# Nanobody substitutions against a Rhizobium YiiM-like helical domain

The target was a YiiM-like 3-alpha helix domain-containing protein from Rhizobium, possibly represented here by just one domain.

Target sequence: MTTLEELIDRTRLDLADESLGVRRSWEDMFRYTLKHYPKETPLDDFDVKLLEARFRASNMNPPVVDGYAKRWRDLLQRSTGV

Starting nanobody (VHH), numbered sequentially along the chain: QVQLAETGGGLVQPGGARTLSCAASESIFSFDSMGWYRQAPGKPRELVAEIDSSGYTLYGDSLKGRFTISRDNAANTVNLQMNNLAPEDTALYYCNARNLGGDDIDDYWGQGTQVTVSS

Co-folded model of the target and the binder:
């Protein structure tokens, strides 16, 4: 997995058995993220701290920012393995 | 002012098929997503299908395999192909478009088109 798009696509497969509400919640996170990072962004260049700052600057609700940041950090930890 | 207009509703026999179309007053790609909801009498409105600007689709859990959402770029419409219709599919079907703002989500709705599946 080398790009943001590949991580998103993998996550969609992992969520395939979740409820529609859960899957839509994750899709909203992806859509918000893609406003700030192109889908082709290499994962090494995907900066969750910068993303959080961008979300706050757009007036996103702080608990939502924190939740999205946690989801991204968990995904990145799993995608890098070790 | 965003305007959404649904067409294609009407009376259908069980087992039949129907395509709903939603025309938008601006480019369908200017929204973060577009979709179809339905509401039967006495029931809450439910998401039927959604398609985002990248072409990724979501379907309601009970609709798997029978309904297909798609875009027609030339017509600037989002379409819902409904197959093998049953009386429980009888509902008012609404087109929706969503823009994800910073601290809120903007939803735009059509007036709805009735689909009635006769017993």
């Amino acid at each position: 997995m080398t790009t943001l798009e590949e991580l998103i696509d993998r996550t969609r497969l992992d969520l395939a058995d979740e409820s529609l509400g859960v899957r839509r919640s994750w899709e909203d996170m992806f859509r918000y993220t893609l406003k700030h990072y192109p889908k082709e962004t290499p994962l090494d260049d995907f900066d969750v701290k910068l993303l959080e700052a961008r979300f706050r600057a757009s007036n996103m609700n702080p608990p939502v920012v924190d939740g999205y940041a946690k989801r991204w950090r968990d995904l990145l930890q799993r995608s890098t393995g070790v | 002012q965003v305007q959404l207009a649904e067409t294609g509703g009407g009376l259908v026999q069980p087992g039949g098929a129907r395509t709903l179309s939603c025309a938008a007053s601006e480019s369908i790609f200017s929204f973060d997503s577009m979709g179809w909801y339905r509401q039967a009498p006495g029931k809450p409105r439910e998401l039927v299908a959604e398609i985002d600007s990248s072409g990724y689709t979501l379907y309601g859990d009970s609709l798997k395999g029978r309904f297909t959402i798609s875009r027609d770029n030339a017509a600037n419409t989002v379409n819902l192909q409904m197959n093998n219709l049953a009386p429980e599919d009888t509902a008012l079907y609404y087109c929706n478009a969503r823009n994800l703002g910073g601290d809120d989500i903007d939803d735009y709705w059509g007036q709805g088109t009735q689909v009635t599946v006769s017993s």

The site was mostly helical and highly charged. On the target, basic R12, R23, R24, R31 and K35 mingled with acidic E27 and D28 and with L20, Y32 and L34, while S58 led into a loop at N59, M60 and N61.

Every structure and outcome below came from computation and remains an unverified prediction. Each candidate was made from, and compared with, the parent sequence, meaning the best design up to that point. All substitutions were in the binder.

## 1. D32I + D52W + L58V + G101D

Binder D32 in CDR1 formed a salt bridge with target K35. In CDR2, D52 paired with target R12 and R31 despite lying near E27, and L58 rested against target L20, R23, R24 and E27. In CDR3, the G101 backbone hydrogen-bonded to target Y32.

Predicted binding was much weaker, with no reliable pose. Removing acids that faced basic residues was a plausible cause, although the four substitutions could not be separated.

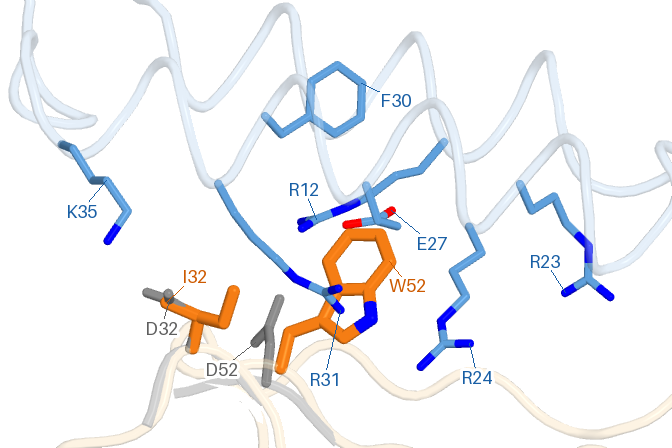
D52W and D32I laid onto the parent's pose near target R12, E27, R31 and K35, with old side chains gray, new ones orange and target residues blue. Here and below, any dashes link polar atoms that lie close in one sampled model; a bond that most other predictions lack is treated as absent in the text.

## 2. D32Q + D52F + Y56K + L58Y

Binder D32, D52 and L58 changed again, together with CDR2 residue Y56, which lay against target R12 and E27.

The candidate ranked far lower and could not be placed with confidence. Glutamine and phenylalanine could not supply the lost negative charges, and K56 may have been repelled by target R12.

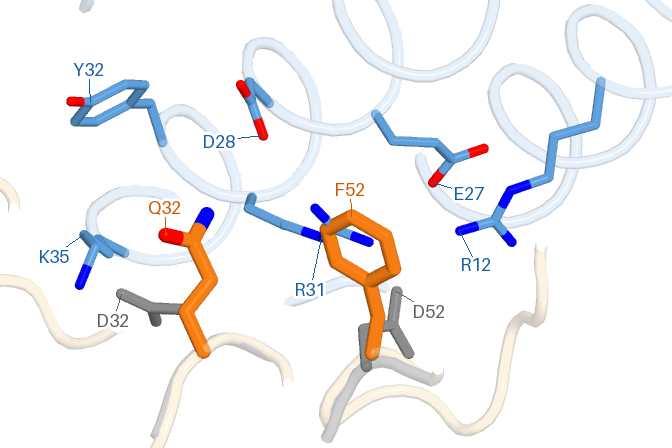
D32Q and D52F superimposed on the parent's pose, near target R12, R31 and K35.

## 3. S53T + Y56F

Both positions were in CDR2. Binder S53 had no lasting contact with the target, whereas Y56 lay against target R12 and E27.

Computed binding went up, and this became the parent sequence. F56 kept the ring's contacts and T53 made no steady ones. Binder D52 gained packing against target R31, while the L100 backbone lost a hydrogen bond to target K35. The tyrosine hydroxyl appeared dispensable, but the contacts did not reveal which substitution helped.

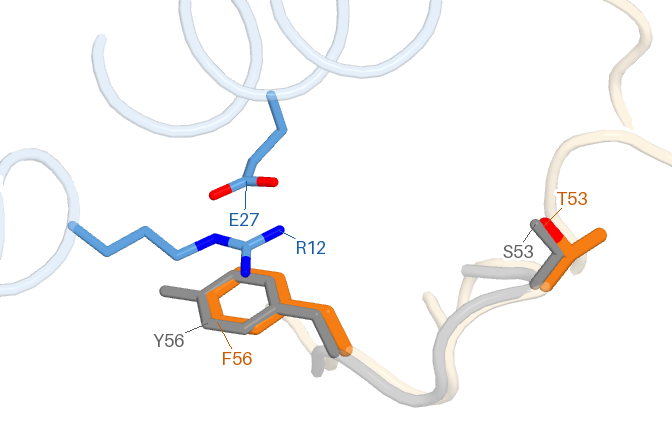
Y56F and S53T, shown with target R12 and E27.

## 4. F56K + L58Y + L100I + D103E

Binder F56 covered target R12 and E27, and L58 now leaned on target R24 and E27. In CDR3, L100 nestled against target D28, R31 and Y32, while D103 grazed target S58 and N59.

This combination underperformed badly in silico and yielded no dependable complex. Reshaping three packing side chains at once probably spoiled the fit.

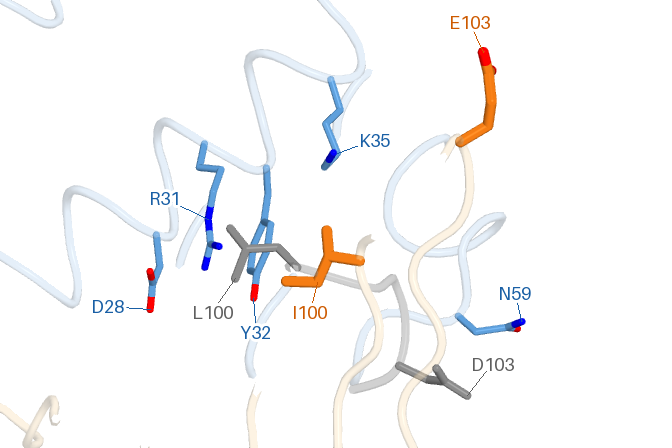
L100I and D103E, with target D28, R31, Y32, K35 and N59.

## 5. L58A + D103I

Alanine replaced the binder leucine lying on target R24 and E27, and isoleucine replaced the aspartate skimming target S58 and N59.

Computed binding fell sharply, and the pose became uncertain. Alanine may have been too short to cover the hydrocarbon portions of those charged target side chains, though D103I could also have contributed.

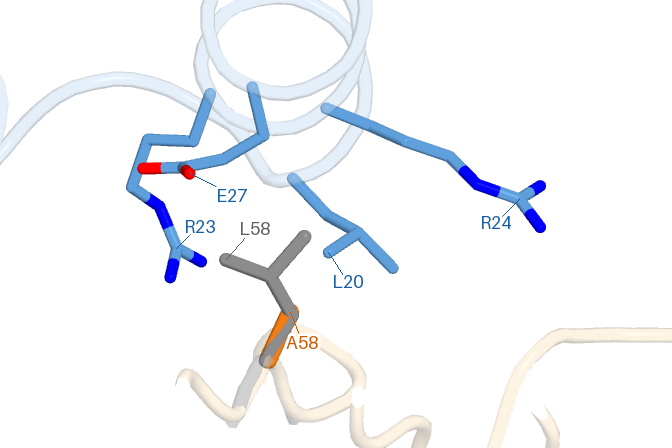
L58A on the parent's pose, facing target L20, R23, R24 and E27.

## 6. F56V + L58V + Y59L + G101E

Binder F56 and L58 together covered target R12, R24 and E27. Their CDR2 neighbour Y59 brushed target L20 and R23, and the G101 backbone bonded to target Y32.

The set was predicted to be very harmful, leaving no trustworthy pose. Two short, branched valines probably offered too little surface in place of the ring and the leucine.

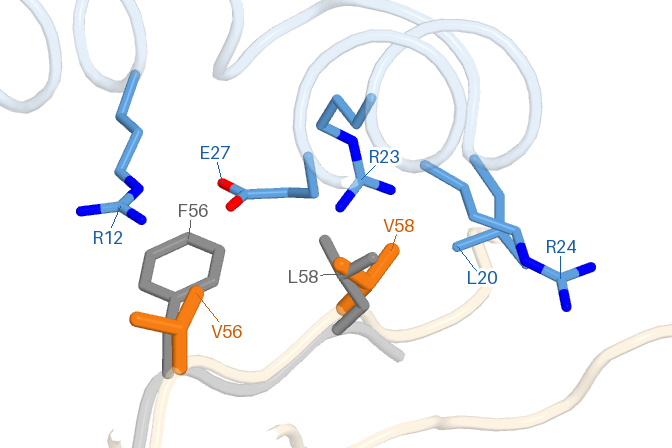
L58V and F56V, opposite target R12, R24 and E27.

## 7. E50R + D52Y + L58R + D103Q

CDR2 residue E50 formed salt bridges with target R24 and R31, and binder D52 also paired with R31. Binder L58 lay on target R24 and E27, and D103 only grazed target S58 and N59.

The candidate ranked far below the parent sequence, without a convincing docked arrangement. Losing two acids and adding two arginines opposite an arginine-rich surface probably turned attraction into repulsion.

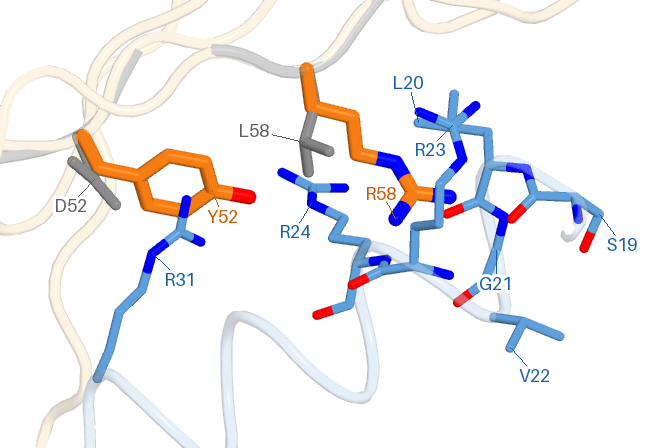
D52Y and L58R overlaid on the parent's pose, near target L20, R23, R24 and R31.

## 8. L58H + Y59Q

These adjacent substitutions replaced binder L58, which rested on target R24 and E27, and Y59, which lightly touched target L20 and R23.

Predicted binding was far weaker, and no clear pose emerged. A polar, flat histidine may have been a poor stand-in for leucine, while losing Y59 could have disturbed the nanobody's own packing.

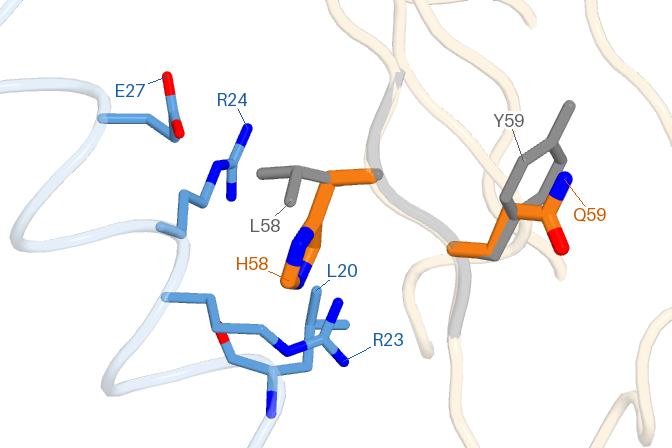
L58H and Y59Q placed on the parent's pose beside target L20, R23, R24 and E27.

## 9. D103P + D104G

Both CDR3 aspartates sat at the edge of the interface, D103 skimming target S58 and N59, and D104 skimming target Y32.

The pair strongly outperformed the parent sequence in silico and was carried forward. P103 and G104 touched the same residues just as lightly, so contacts did not explain the gain. Proline restricts a backbone and glycine permits unusual angles, so together they may have favored a suitable turn. Shedding two negative charges was another possible benefit.

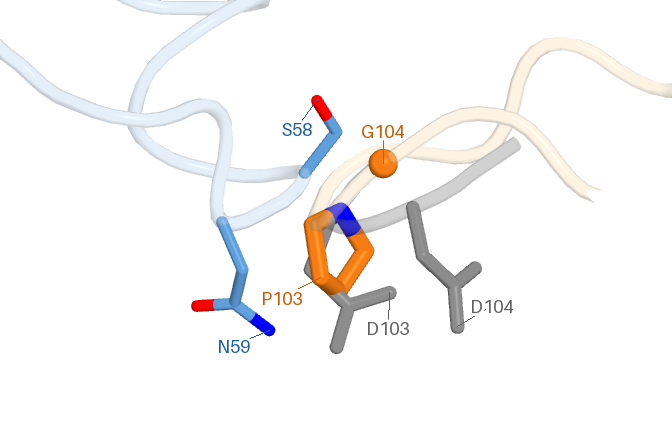
D103P and D104G, near target S58 and N59.

## 10. F56L + L58I

Binder F56, against target R12 and E27, and L58, against target R24 and E27, both received other hydrophobic side chains.

Computed binding dropped steeply, with no credible pose. Hydrophobicity alone seemed insufficient: the flat ring, the branching pattern of leucine, or both probably mattered.

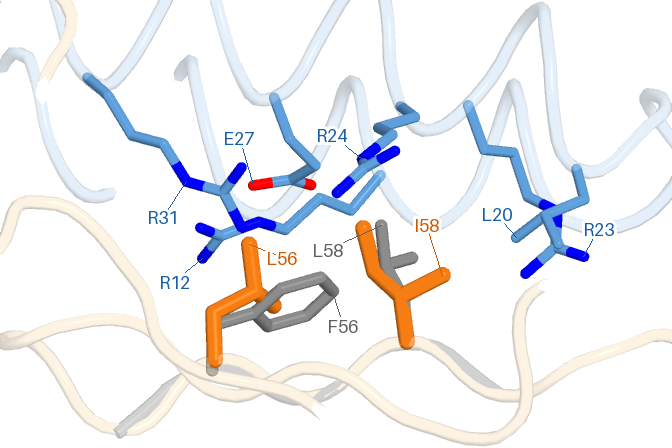
L58I and F56L mapped onto the parent's pose, with target R12, R24 and E27.

## 11. F29S + S54R

Neither binder F29 in CDR1 nor S54 in CDR2 had a steady contact with the target.

The pair was predicted to be harmless but brought no clear gain, so the parent sequence was retained. R54 reached target L34 and packed against it, while S29 made no lasting contact. An added contact thus did not guarantee a higher rank.

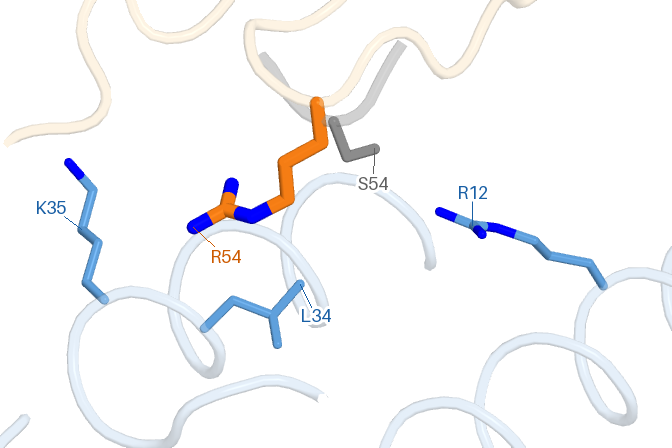
S54R, with target R12, L34 and K35.

## 12. S33R + E50D + L100Y + G104A

Binder S33 in CDR1 grazed target R31, and E50 bridged target R24 and R31. Binder L100 fitted against target D28, R31 and Y32, with G104 just touching Y32.

The candidate ranked much lower and had no well-defined pose. Possible causes included repulsion between R33 and target R31, the shorter reach of D50 and crowding by Y100.

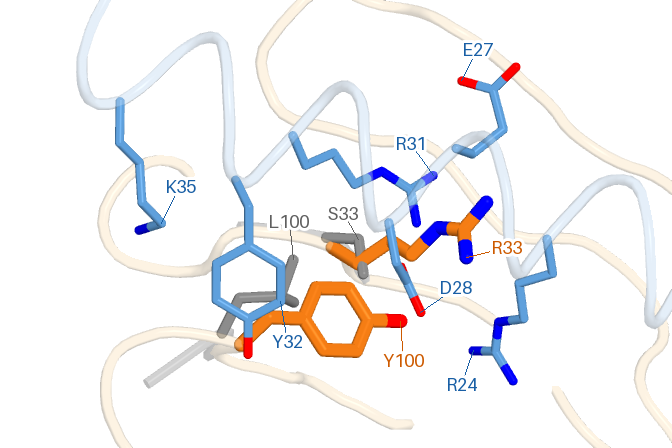
L100Y and S33R on the parent's pose, near target D28, R31, Y32 and K35.

## 13. D32W + D52A

Binder D32 paired with target K35. Binder D52, close to target E27, both packed against target R31 and formed a salt bridge with it.

Predicted binding became much weaker, and the nanobody could not be positioned reliably. The lost salt bridges probably outweighed any relief of repulsion from target E27, and the bulk of tryptophan may have added to the cost.

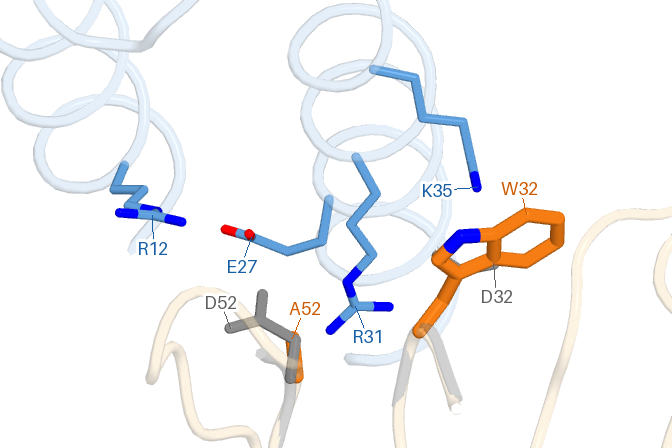
D32W and D52A superimposed on the parent's pose, with target E27, R31 and K35.

## 14. L100F + G102T

In CDR3, L100 lay against target D28, R31 and Y32, and G102 brushed the target stretch from S58 to N61.

These substitutions underperformed by a wide margin in silico, giving no secure pose. A rigid ring may not have fitted the space leucine occupied, or threonine may have blocked a loop shape that needed glycine.

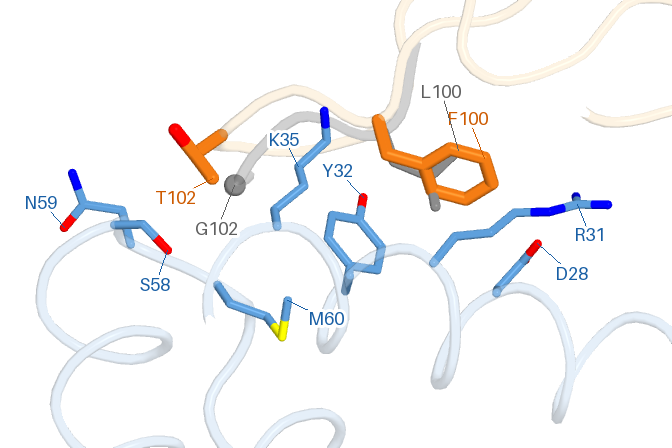
L100F and G102T, with target D28, R31, Y32, S58, N59 and M60.

## 15. F29S + S54R + G101T + D107E

The pair from candidate 11 returned with two CDR3 substitutions. Binder F29, S54 and D107 had no persistent target contacts, and the G101 backbone hydrogen-bonded to target Y32.

Predicted binding was stronger, and this became the parent sequence. R54 packed against target L34 and hydrogen-bonded to its backbone, T101 preserved the bond to target Y32, and S29 and E107 made no steady contacts. Binder P103 settled against target N59, while framework L47 lost its packing on target R24.

Since F29S + S54R had been neutral, the gain seemed to require G101T, D107E or both, perhaps through a better-seated CDR3 or in cooperation with R54.

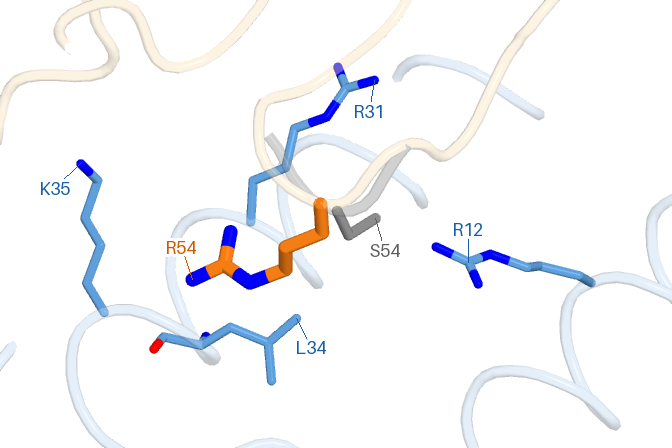
S54R, alongside target R12, R31, L34 and K35.

## 16. D32S + R54A

Binder D32 held the salt bridge to target K35, and R54 packed on and hydrogen-bonded to neighbouring target L34.

Computed binding went down greatly, leaving the pose unresolved. Earlier designs had docked with a small serine at binder position 54, so losing D32 was the likelier cause, though it was not isolated.

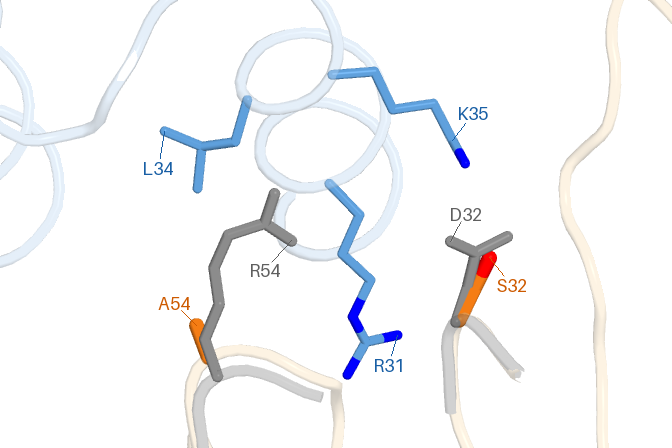
R54A and D32S laid over the parent's pose, near target R31, L34 and K35.

## 17. T57A + D106Y

Binder T57 in CDR2 and D106 in CDR3 both lacked regular contact with the target.

The candidate ranked about level with the parent sequence and was not adopted. Neither new residue engaged the target, which probably explained the tolerance. Binder E50 came near the like-charged target D28 without an evident net cost.

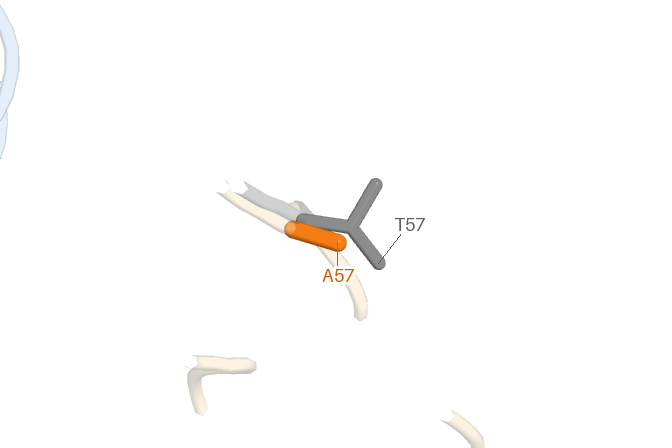
T57A, with no target residue close enough to be drawn.

## 18. E50D + I105L

Binder E50 formed salt bridges with target R24 and R31, and I105 in CDR3 lightly touched target D28 and Y32.

Although chemically conservative, the pair was predicted to be severely harmful, and no reliable complex formed in the model. Aspartate kept the charge but, one methylene shorter, may not have reached both arginines. An effect of I105L could not be excluded.

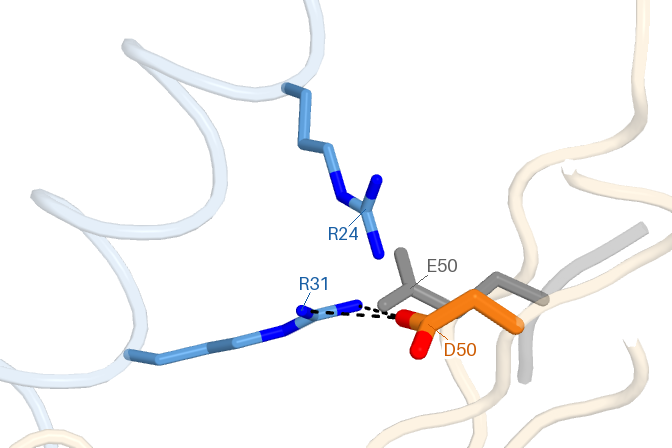
E50D, facing target R24 and R31.

## 19. D52A + R98I + L100M + T101S

Binder D52 paired with target R31. CDR3 residue R98 formed a salt bridge with target D28 and packed on R24, despite the like charges of target R24 and R31. Binder L100 rested on target D28, R31 and Y32, and the T101 backbone bonded to Y32.

The candidate ranked far lower, with no dependable pose. Removing salt bridges of both polarities probably broke up the central charge network.

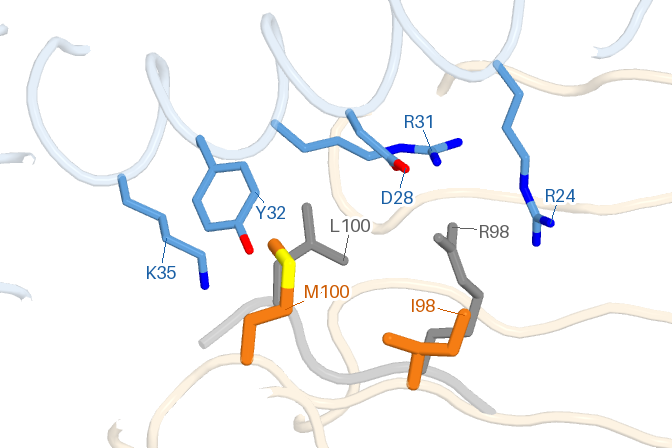
L100M and R98I set onto the parent's pose, with target R24, D28, R31 and Y32.

## What the predictions favored for this target

Candidate 15 was the best design overall, ranking far above the start with a confidently predicted interface. It carried F29S + S53T + S54R + Y56F + G101T + D103P + D104G + D107E.

Final sequence: QVQLAETGGGLVQPGGARTLSCAASESISSFDSMGWYRQAPGKPRELVAEIDTRGFTLYGDSLKGRFTISRDNAANTVNLQMNNLAPEDTALYYCNARNLTGPGIDEYWGQGTQVTVSS

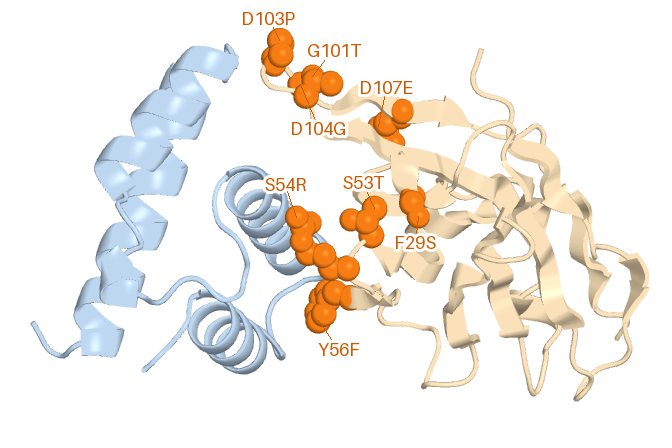
The whole final complex, with the target pale blue, the binder pale orange and side chains that differ from the start as orange spheres.

The predictions favored charges matched to the target in both sign and reach: binder D32 for target K35, the longer E50 for target R24 and R31, D52 for target R31, and R98 for target D28. Binder D61 added a salt bridge to target R23, and framework Y37 a hydrogen bond to target R24, though neither was varied.

Packing appeared to depend on shape. The favored side chains were an aromatic ring at binder 56 over target R12 and E27, leucine at 58 against target R24 and E27, and leucine at 100 against target D28, R31 and Y32. At the margins, binder L47 met target L20 and R54 met target L34.

The largest predicted gain came from replacing two peripheral CDR3 aspartates with proline and glycine. In the final model, binder P103 rested on target N59, and the backbones of T101 and G104 hydrogen-bonded to target Y32.

The predictions argued against removing the acids at binder 32, 50 and 52, shortening E50, losing the ring at 56, or exchanging L58 or L100 even for similar residues. Because substitutions always came in groups, these were recurring patterns rather than isolated effects. They favored preserving the charged, closely fitted core and varying its edges.